The surface this antibody covers is a patchwork of strands and loops in which greasy and aromatic side chains sit among many acidic ones. The target is a group-specific protein from Bacillales, and the binder is an antibody Fv, VH plus VL. Nothing here was measured: the complexes are model-built, and every effect on binding is a prediction scored from those models.

Target: MSILLKASFVYCGIEDETLLIGFADDEFETKEYVLFQKSLCIEDIPILNKVHITFNSESRSEYGGILRIILSRKLISIFLSKETARSLRVNESIDIEYDIDEKRYNTLISQFNRLNVDQEIAIEIK

Starting binder: VH: QVQLVQSGAEVKKPGASVKVSCKASGYIFESLNFHWVRQAPGQRPEWMGWILTNLDVGKYSQKFQDRVNLTRDTSASTVFMELINLRFEDTAIYYCIRALEYHPWGQGTLVTVSS VL: EIVLTQSPLSLPVTLGQPASISCRSSQDPLRSNGVTSPNWFQQRPGQSPRRLIYKVPDHISGVPDRFSGSGSGTDFTLRISRVEAEDIGVYYCMQSRNRRWTFGQGTRLEIK

The two are predicted to dock like this:
């Protein structure tokens, strides 16, 4: 199993009617990160309502193509379509490790369910 | 911390155009939206529109939609506001804003339209 | 378009006394996800606006506790429990429903 990112910083928040879930290797001297975004209002352009994912730069991002997420206590596994994996320049299966307390983990679960309000992604919680 | 640094002040004649840049740096977990607001002397701020940073797609206020064009350069983390066919009443400070919970506006760019 | 109407437009106060600014919205500015707008901004003389209240009733970290926001539906209030000299300036309410922003007319806070 290939670890893409060991996240020492995990973020959940809402900005400008957009849900953000972020994972970064370091909060202040970030070299690598994954960011999920979902509009919480209905957008006129349909693709903008899909879950957006970024790896390390806005040019390595895509709307949609997140097929499945397995969320575990210390690991999230993300499964991407070939097209989205190509846009991000990552493997179709990527893993992110994190070490957060139980309260923050329960929040992460809640925010991923909220991210997936349109049931776009097959989410499994272990 | 996020910093929004805008291009410097401009003096333009009526009928010309102006292009203001805004470069974001710092905090990486940002929404994809940049907003632009202007404030004429003694007036309330006026919202001009917003742009998505990853697609050149945005929404404009009805007042400005025929004269404003918002664009971006993803490689430089920079967005641009262009206003054409300038009039005397376009004299204002133009601000870029990333609508994050605790981030300030850009420092503002004074555009003066005079003959 | 959601129109915001502030009152009063000019508010002279004595240092150390409370101040209260009202903002009325022409429509409920509650966003579709249940997040309340409006926001409150302070603009000191010669400066850009700064956000005081992002989500009613919460305020931005680093903003003095003497500032508080309240309200629901279409009626919102910014309160300053004890006015200080650095509070002089113009205060604006702002709403951001569907990412389309509108601002109130502003309230100029002045020391008597």
């Amino acid at each position: 199993m290939s670890i893409l990112l060991k996240a020492s910083f995990v973020y959940c928040g809402i900005e400008d009617e957009t849900l953000l879930i972020g994972f970064a290797d370091d909060e202040f001297e970030t070299k690598e990160y994954v960011l999920f975004q979902k509009s919480l209002c209905i957008e006129d352009i349909p693709i903008l309502n899909k879950v957006h994912i970024t790896f390390n730069s806005e040019s390595r991002s895509e709307y949609g193509g997140i097929l499945r997420i397995i969320l575990s206590r210390k690991l999230i596994s993300i499964f991407l379509s070939k097209e989205t994996a190509r846009s991000l320049r990552v493997n179709e299966s990527i893993d992110i490790e994190y070490d957060i307390d139980e309260k923050r983990y329960n929040t992460l679960i809640s925010q991923f369910n909220r991210l997936n309000v349109d049931q776009e992604i097959a989410i499994e919680i272990k | 911390q996020v910093q929004l640094v805008q291009s410097g002040a401009e003096v333009k004649k009526p009928g010309a155009s102006v292009k203001v840049s805004c470069k974001a740096s710092g905090y990486i977990f940002e929404s994809l939206n940049f907003h632009w607001v202007r404030q004429a002397p003694g007036q309330r701020p006026e919202w001009m529109g917003w742009i998505l940073t990853n697609l050149d797609v945005g929404k404009y206020s009805q007042k400005f939609q025929d004269r404003v064009n918002l664009t971006r350069d993803t490689s430089a983390s920079t967005v641009f506001m262009e206003l054409i066919n300038l009039r005397f009443e376009d004299t204002a400070i133009y601000y870029c804003i990333r609508a994050l919970e605790y981030h300030p506006w850009g420092q503002g760019t004074l555009v003066t339209v005079s003959s | 378009e959601i129109v915001l109407t502030q009152s009063p437009l000019s508010l002279p106060v004595t240092l150390g006394q409370p101040a209260s600014i009202s903002c009325r919205s022409s429509q409920d500015p509650l966003r579709s996800n249940g997040v309340t707008s409006p926001n409150w901004f302070q603009q000191r003389p010669g400066q850009s606006p700064r956000r005081l209240i992002y989500k009613v009733p919460d305020h931005i970290s680093g903003v003095p506790d003497r500032f508080s926001g309240s309200g629901s539906g279409t009626d919102f209030t910014l309160r300053i429990s004890r006015v200080e000299a650095e509070d002089i300036g113009v205060y604006y309410c702002m709403q951001s429903r569907n990412r389309r922003w509108t601002f109130g007319q502003g309230t100029r806070l002045e020391i008597k």

Numbers simply count along each chain, not by an antibody scheme. At the start, VH F29 in CDR-H1 sat among the target's F9, Y11, G22, F23, A24, Y33 and L35. VH R98 in CDR-H3 made a salt bridge with the target's E58. VL R99 in CDR-L3 made another with E43, and it also hydrogen-bonded to T18, S39 and the backbones of D16 and E17.

### Mutant 1: VH A99G

This substitution was in CDR-H3, where A99 only grazed the target's E15. Set against the starting design, the A99G mutant was predicted to bind better, so it became the best design so far. G99 still only grazed E15, but VH E101 no longer sat close to that residue. Easing the repulsion between two acids may be part of the gain.

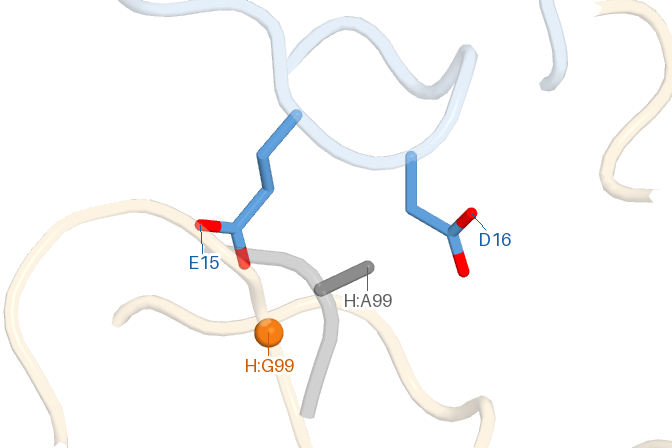
VH A99G beside the target's E15 and D16, with the old side chain gray, the new residue orange and the target's residues blue. Only one of the repeated predictions is pictured each time, with dashes for its possible hydrogen bonds; the text follows the consensus of the predictions, so the two can differ.

### Mutant 2: VH L100S / VL N33D

L100, in CDR-H3, made only slight contact with the target's E15. VL N33, in CDR-L1, lay against L40 and hydrogen-bonded to its backbone. With both substitutions, the modelled grip on the target was tighter than before, and the pair was carried forward. S100 still made only slight contact. D33 now sat against I14 and E17, while its neighbour VL S32 hydrogen-bonded to E17 and to the backbone of L40. An acid near E17 should be unfavorable on charge alone, so the gain probably came from something else in the pair; the two were not tested apart.

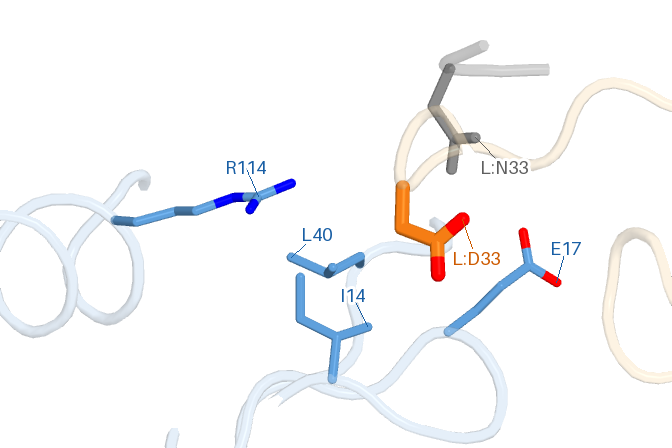
VL N33D near the target's I14, E17, L40 and R114, with the old binder laid onto the new pose.

### Mutant 3: VH L32E / VL S32M

VH L32, in CDR-H1, lay against the target's Q37, H52 and E58. VL S32, in CDR-L1, hydrogen-bonded to E17 and to the backbone of L40. With L32E/S32M in place, the complex was predicted to be far less stable, and the best design so far stayed as it was. The model gave no trustworthy placement for this mutant, so its new contacts can't be read. One plausible cost is the negative charge of E32 arriving near E58, but the pair can't be split.

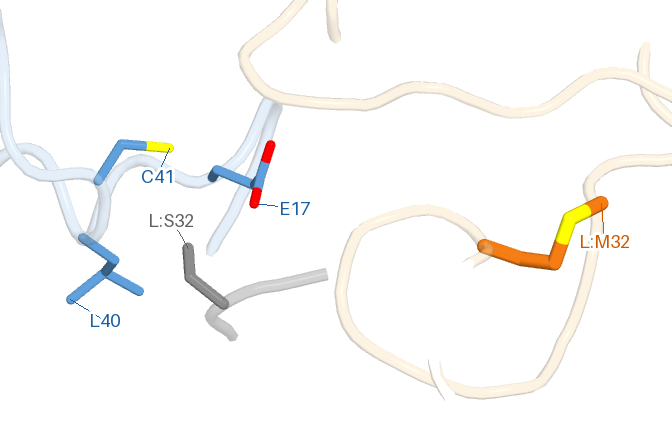
VL S32M near the target's E17, L40 and C41, with the mutant laid onto the earlier design's pose.

### Mutant 4: VH N54R

N54, in CDR-H2, hydrogen-bonded to the target's H52. Set against the best design so far, the N54R mutant was predicted to bind less well, and it was dropped. R54 actually gained partners: it lay against H52 and S61 and hydrogen-bonded to S61 and to the backbone of E58. Meanwhile VH L32 lost its contact with H52. The contacts don't really explain the result; more hydrogen bonds simply did not mean a better prediction.

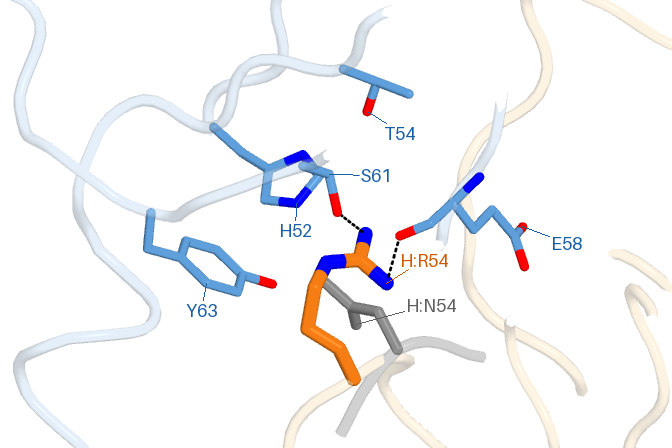
VH N54R near the target's H52, T54, E58, S61 and Y63.

### Mutant 5: VH S31Y

S31, in CDR-H1, touched the target's T18 and hydrogen-bonded to E15 through its own backbone. The S31Y mutant's grip on the target was predicted to be much looser, so it was not kept. Y31 lay against E15 but lost T18. Elsewhere, VH R98 lost its salt bridge with E58, and VH K59 traded D44 for E43. Tyrosine was probably too bulky for this spot.

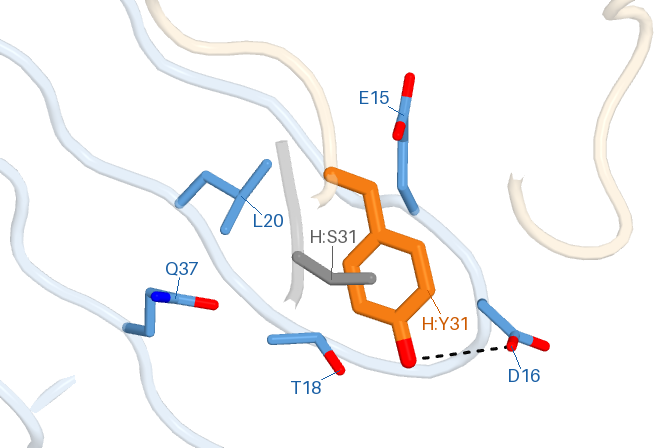
VH S31Y near the target's E15, D16, T18, L20 and Q37.

### Mutant 6: VH S31T / VL R31S

The same VH position changed again, this time together with VL R31 in CDR-L1, which lay against the target's E17. With S31T/R31S acquired, the complex was predicted to be far more stable, and the mutant became the best design so far. VH T31 touched E15, T18 and L20, while VL S31 made no lasting contact with the target. VH Y27 now hydrogen-bonded to E27 and lay against E27 and F28, although VH N33 lost its bond to D16 and VH K59 its bridge to D44. Threonine adds a little greasy surface while staying small, which may suit T18 and L20, but the two substitutions were not separated.

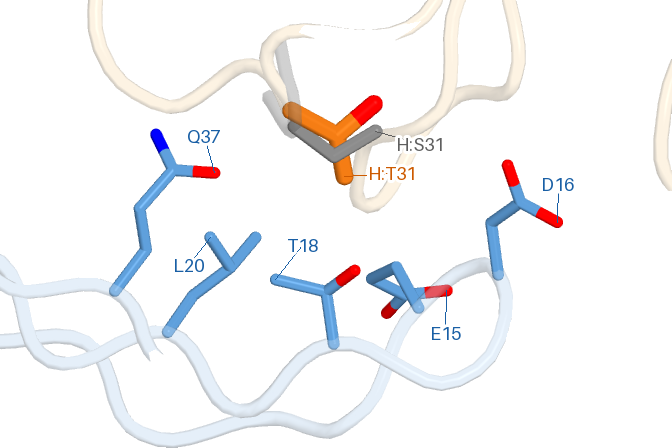
VH S31T near the target's E15, D16, T18, L20 and Q37.

### Mutant 7: VH N54K

In the new best design, N54 hydrogen-bonded to the target's Y63. Set against that design, the N54K mutant was predicted to bind far less well, and it was dropped. K54 hydrogen-bonded to the backbone of S61 instead. VH N33 and T53 picked up bonds to D16 and E58, but VH Y27 lost its contacts with E27 and F28. That loss may have outweighed the gains.

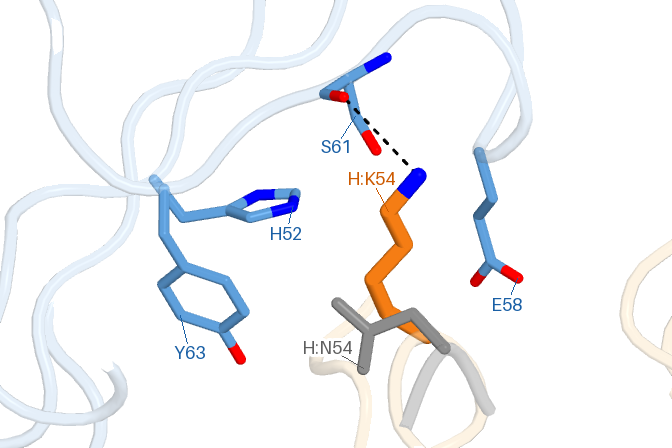
VH N54K near the target's H52, E58, S61 and Y63.

### Mutant 8: VH L32M

L32 lay against the target's Q37, H52 and Y63, and its backbone hydrogen-bonded to Q37. The L32M mutant's grip was predicted to be much looser than before, so the best design so far stood. M32 kept only H52. Three polar bonds appeared nearby, from VH N33 to D16, T53 to E58 and N54 to H52, but Y27 again lost E27 and F28. Methionine is greasy too, but its longer, more flexible chain may have settled less well here.

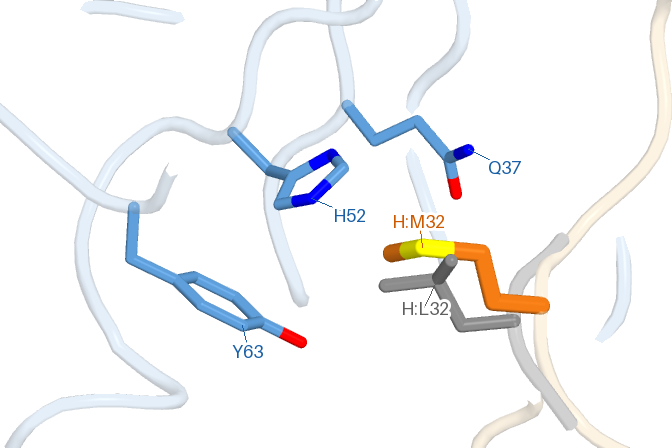
VH L32M near the target's Q37, H52 and Y63.

### Mutant 9: VH L55I / VH R98K

L55, in CDR-H2, lay against the target's Y63, and R98 held its salt bridge with E58. With L55I/R98K in place, the complex was predicted to be far less stable, and neither was kept. I55 still touched Y63, but K98 had no lasting contact with the target, and Y27's contacts were gone. Lysine keeps the positive charge yet did not keep the bridge, which is a likely cost, though the pair leaves some doubt.

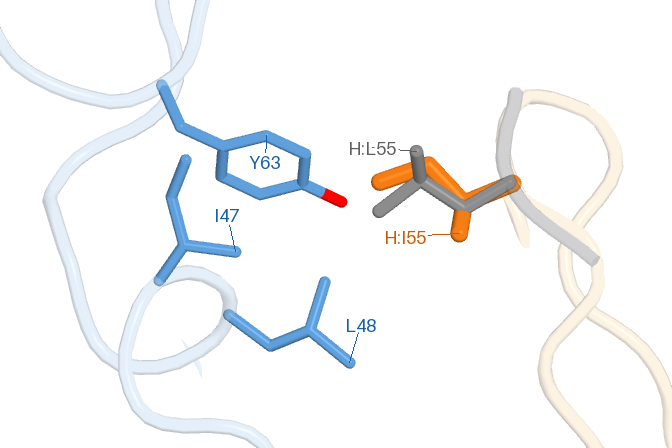
VH L55I near the target's I47, L48 and Y63.

### Mutant 10: VH S100G / VL S96D

VH S100 grazed the target's E15, and VL S96, in CDR-L3, grazed D16 and E17. Set against the best design so far, the S100G/S96D mutant was predicted to bind far less well, and it was dropped. G100 still grazed E15, D96 grazed only E17, and Y27's contacts with E27 and F28 disappeared. Putting an acid beside D16 and E17 probably invited repulsion, but the share of each substitution is unknown.

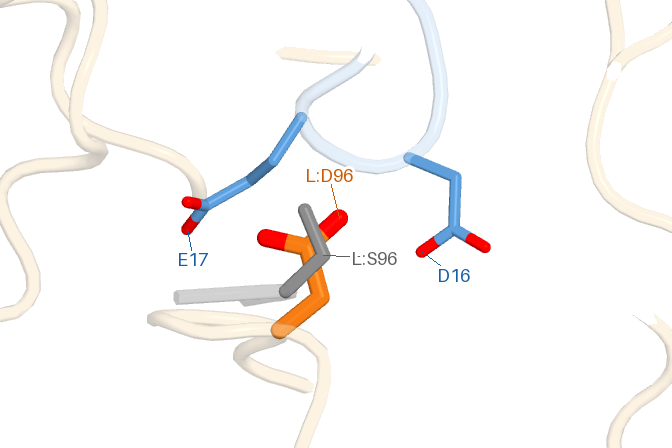
VL S96D near the target's D16 and E17.

### Mutant 11: VH R98I

Here R98, with its salt bridge to the target's E58, changed alone. The R98I mutant's grip was predicted to be much looser than before, so R98 stayed. I98 made no lasting contact. VH R72 formed a salt bridge with E58 instead, but Y27 lost its bond to E27 and T31 its contact with T18. Isoleucine has no charge to offer E58, and the stand-in from R72 evidently did not make up for it in the model.

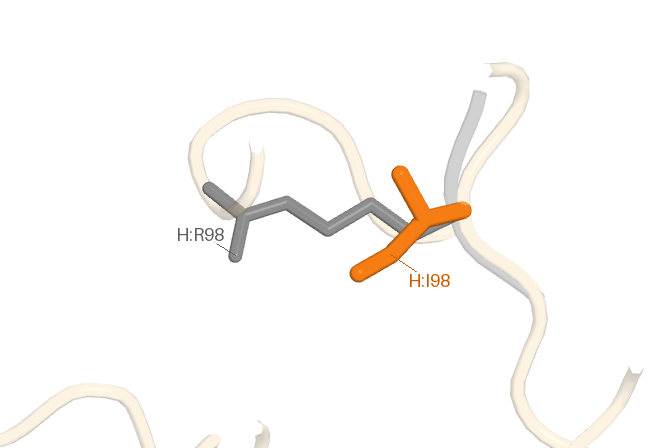
VH R98I with the old binder laid onto the new pose, where no target residue is close enough to be drawn.

### Mutant 12: VH T31L

T31 touched the target's E15, T18 and L20. With T31L acquired, the complex was predicted to be far less stable, and it was not kept. The whole pose shifted: L31 lay against Y11 and L35 instead, and Y27 lost E27 and F28. Leucine is larger and wholly greasy, so it may have favored those greasy neighbours at the expense of the earlier fit.

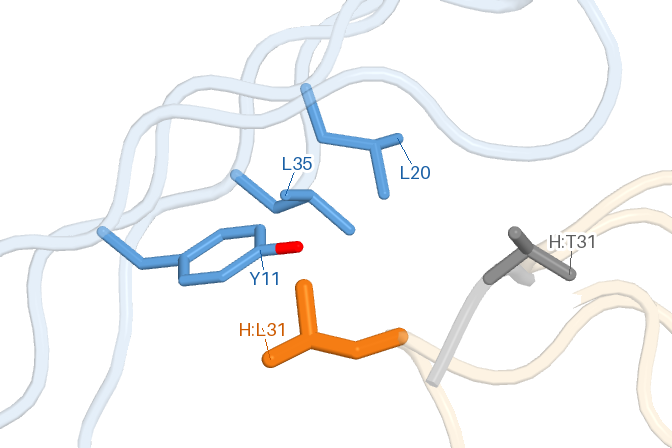
VH T31L near the target's Y11, L20 and L35, with the old binder laid onto the new pose.

### Mutant 13: VH I28R / VL R99T

VH I28, in CDR-H1, lay against the target's F9, E27, T30 and Y33. VL R99 bridged to E43, hydrogen-bonded to T18, S39 and the backbones of D16 and E17, and touched C41. Set against the best design so far, the I28R/R99T mutant was predicted to bind far less well, and it was dropped. No reliable placement came out, so there are no new contacts to read. Threonine can't replace arginine's charge opposite E43, which is a likely cost, but I28R may have contributed as well.

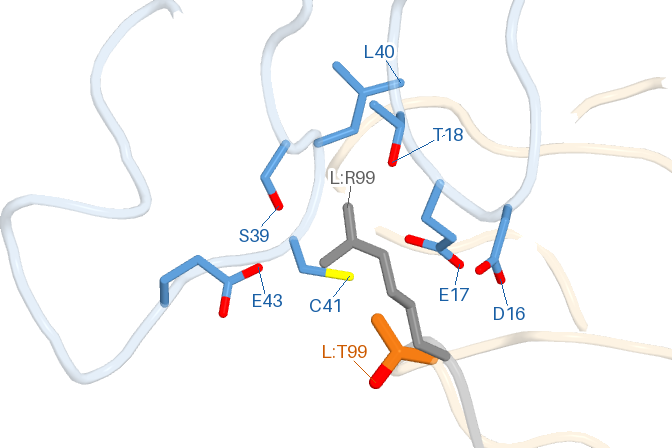
VL R99T near the target's D16, E17, T18, S39, L40, C41 and E43, with the mutant laid onto the earlier design's pose.

### Mutant 14: VH R98H

R98 again began with its salt bridge to the target's E58. The R98H mutant's grip was predicted to be much looser than before, so it was not carried forward. H98 made no lasting contact, and Y27 swung from E27 and F28 to E58. Histidine is shorter than arginine and mostly uncharged at neutral pH, so it is a weak substitute opposite an acid.

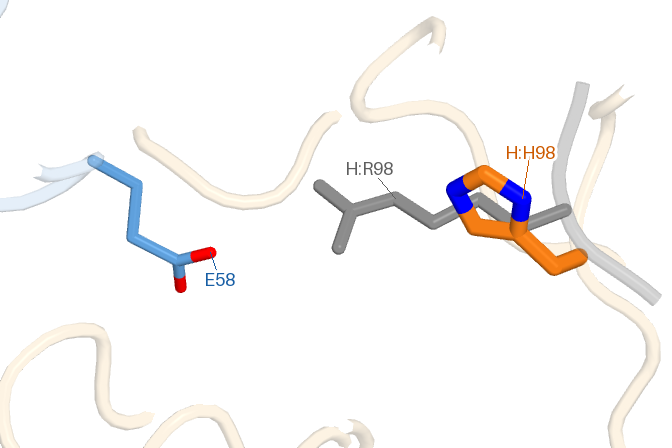
VH R98H near the target's E58.

### The best design overall

The best design was mutant 6, which carries VH S31T, A99G and L100S with VL R31S and N33D. It was predicted to bind far better than the start.

Final binder: VH: QVQLVQSGAEVKKPGASVKVSCKASGYIFETLNFHWVRQAPGQRPEWMGWILTNLDVGKYSQKFQDRVNLTRDTSASTVFMELINLRFEDTAIYYCIRGSEYHPWGQGTLVTVSS VL: EIVLTQSPLSLPVTLGQPASISCRSSQDPLSSDGVTSPNWFQQRPGQSPRRLIYKVPDHISGVPDRFSGSGSGTDFTLRISRVEAEDIGVYYCMQSRNRRWTFGQGTRLEIK

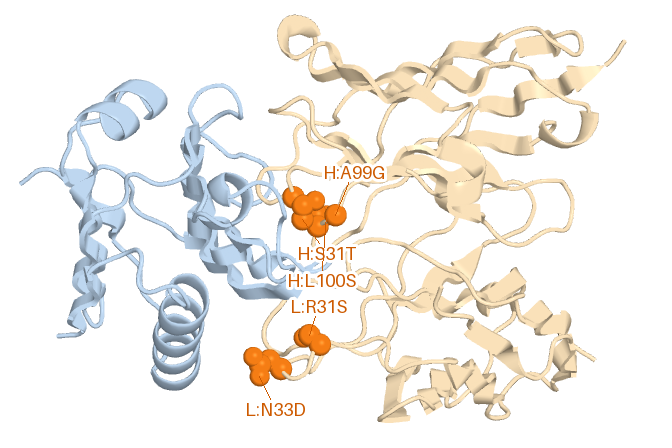
The whole final complex, target pale blue and binder pale orange, with the side chains that differ from the start as orange spheres.

### What this target wants from a binder

The predictions favor arginine at VH 98, facing E58: isoleucine and histidine each failed alone, and lysine failed alongside L55I. They also favor keeping VL R99, which reaches E43 and the D16 to T18 stretch, though its only test was paired with I28R.

In CDR-H1, the predictions favor a small side chain at VH 31, with threonine the best seen (alongside VL R31S) and tyrosine and leucine both much worse. Leucine suits VH 32 better than methionine, and probably better than glutamate. I28 and F29 cover the greasy strand residues, but F29 was never varied. At VH 54, asparagine is favored over arginine or lysine, even though both found hydrogen bonds.

Be wary of adding acids near D16 and E17, but don't make it a rule: VL S96D was in a losing pair and VL N33D in a winning one. Finally, watch VH Y27. Its contacts with E27 and F28 arrived with the best design, and some or all of them were lost in every later mutant whose pose could be read.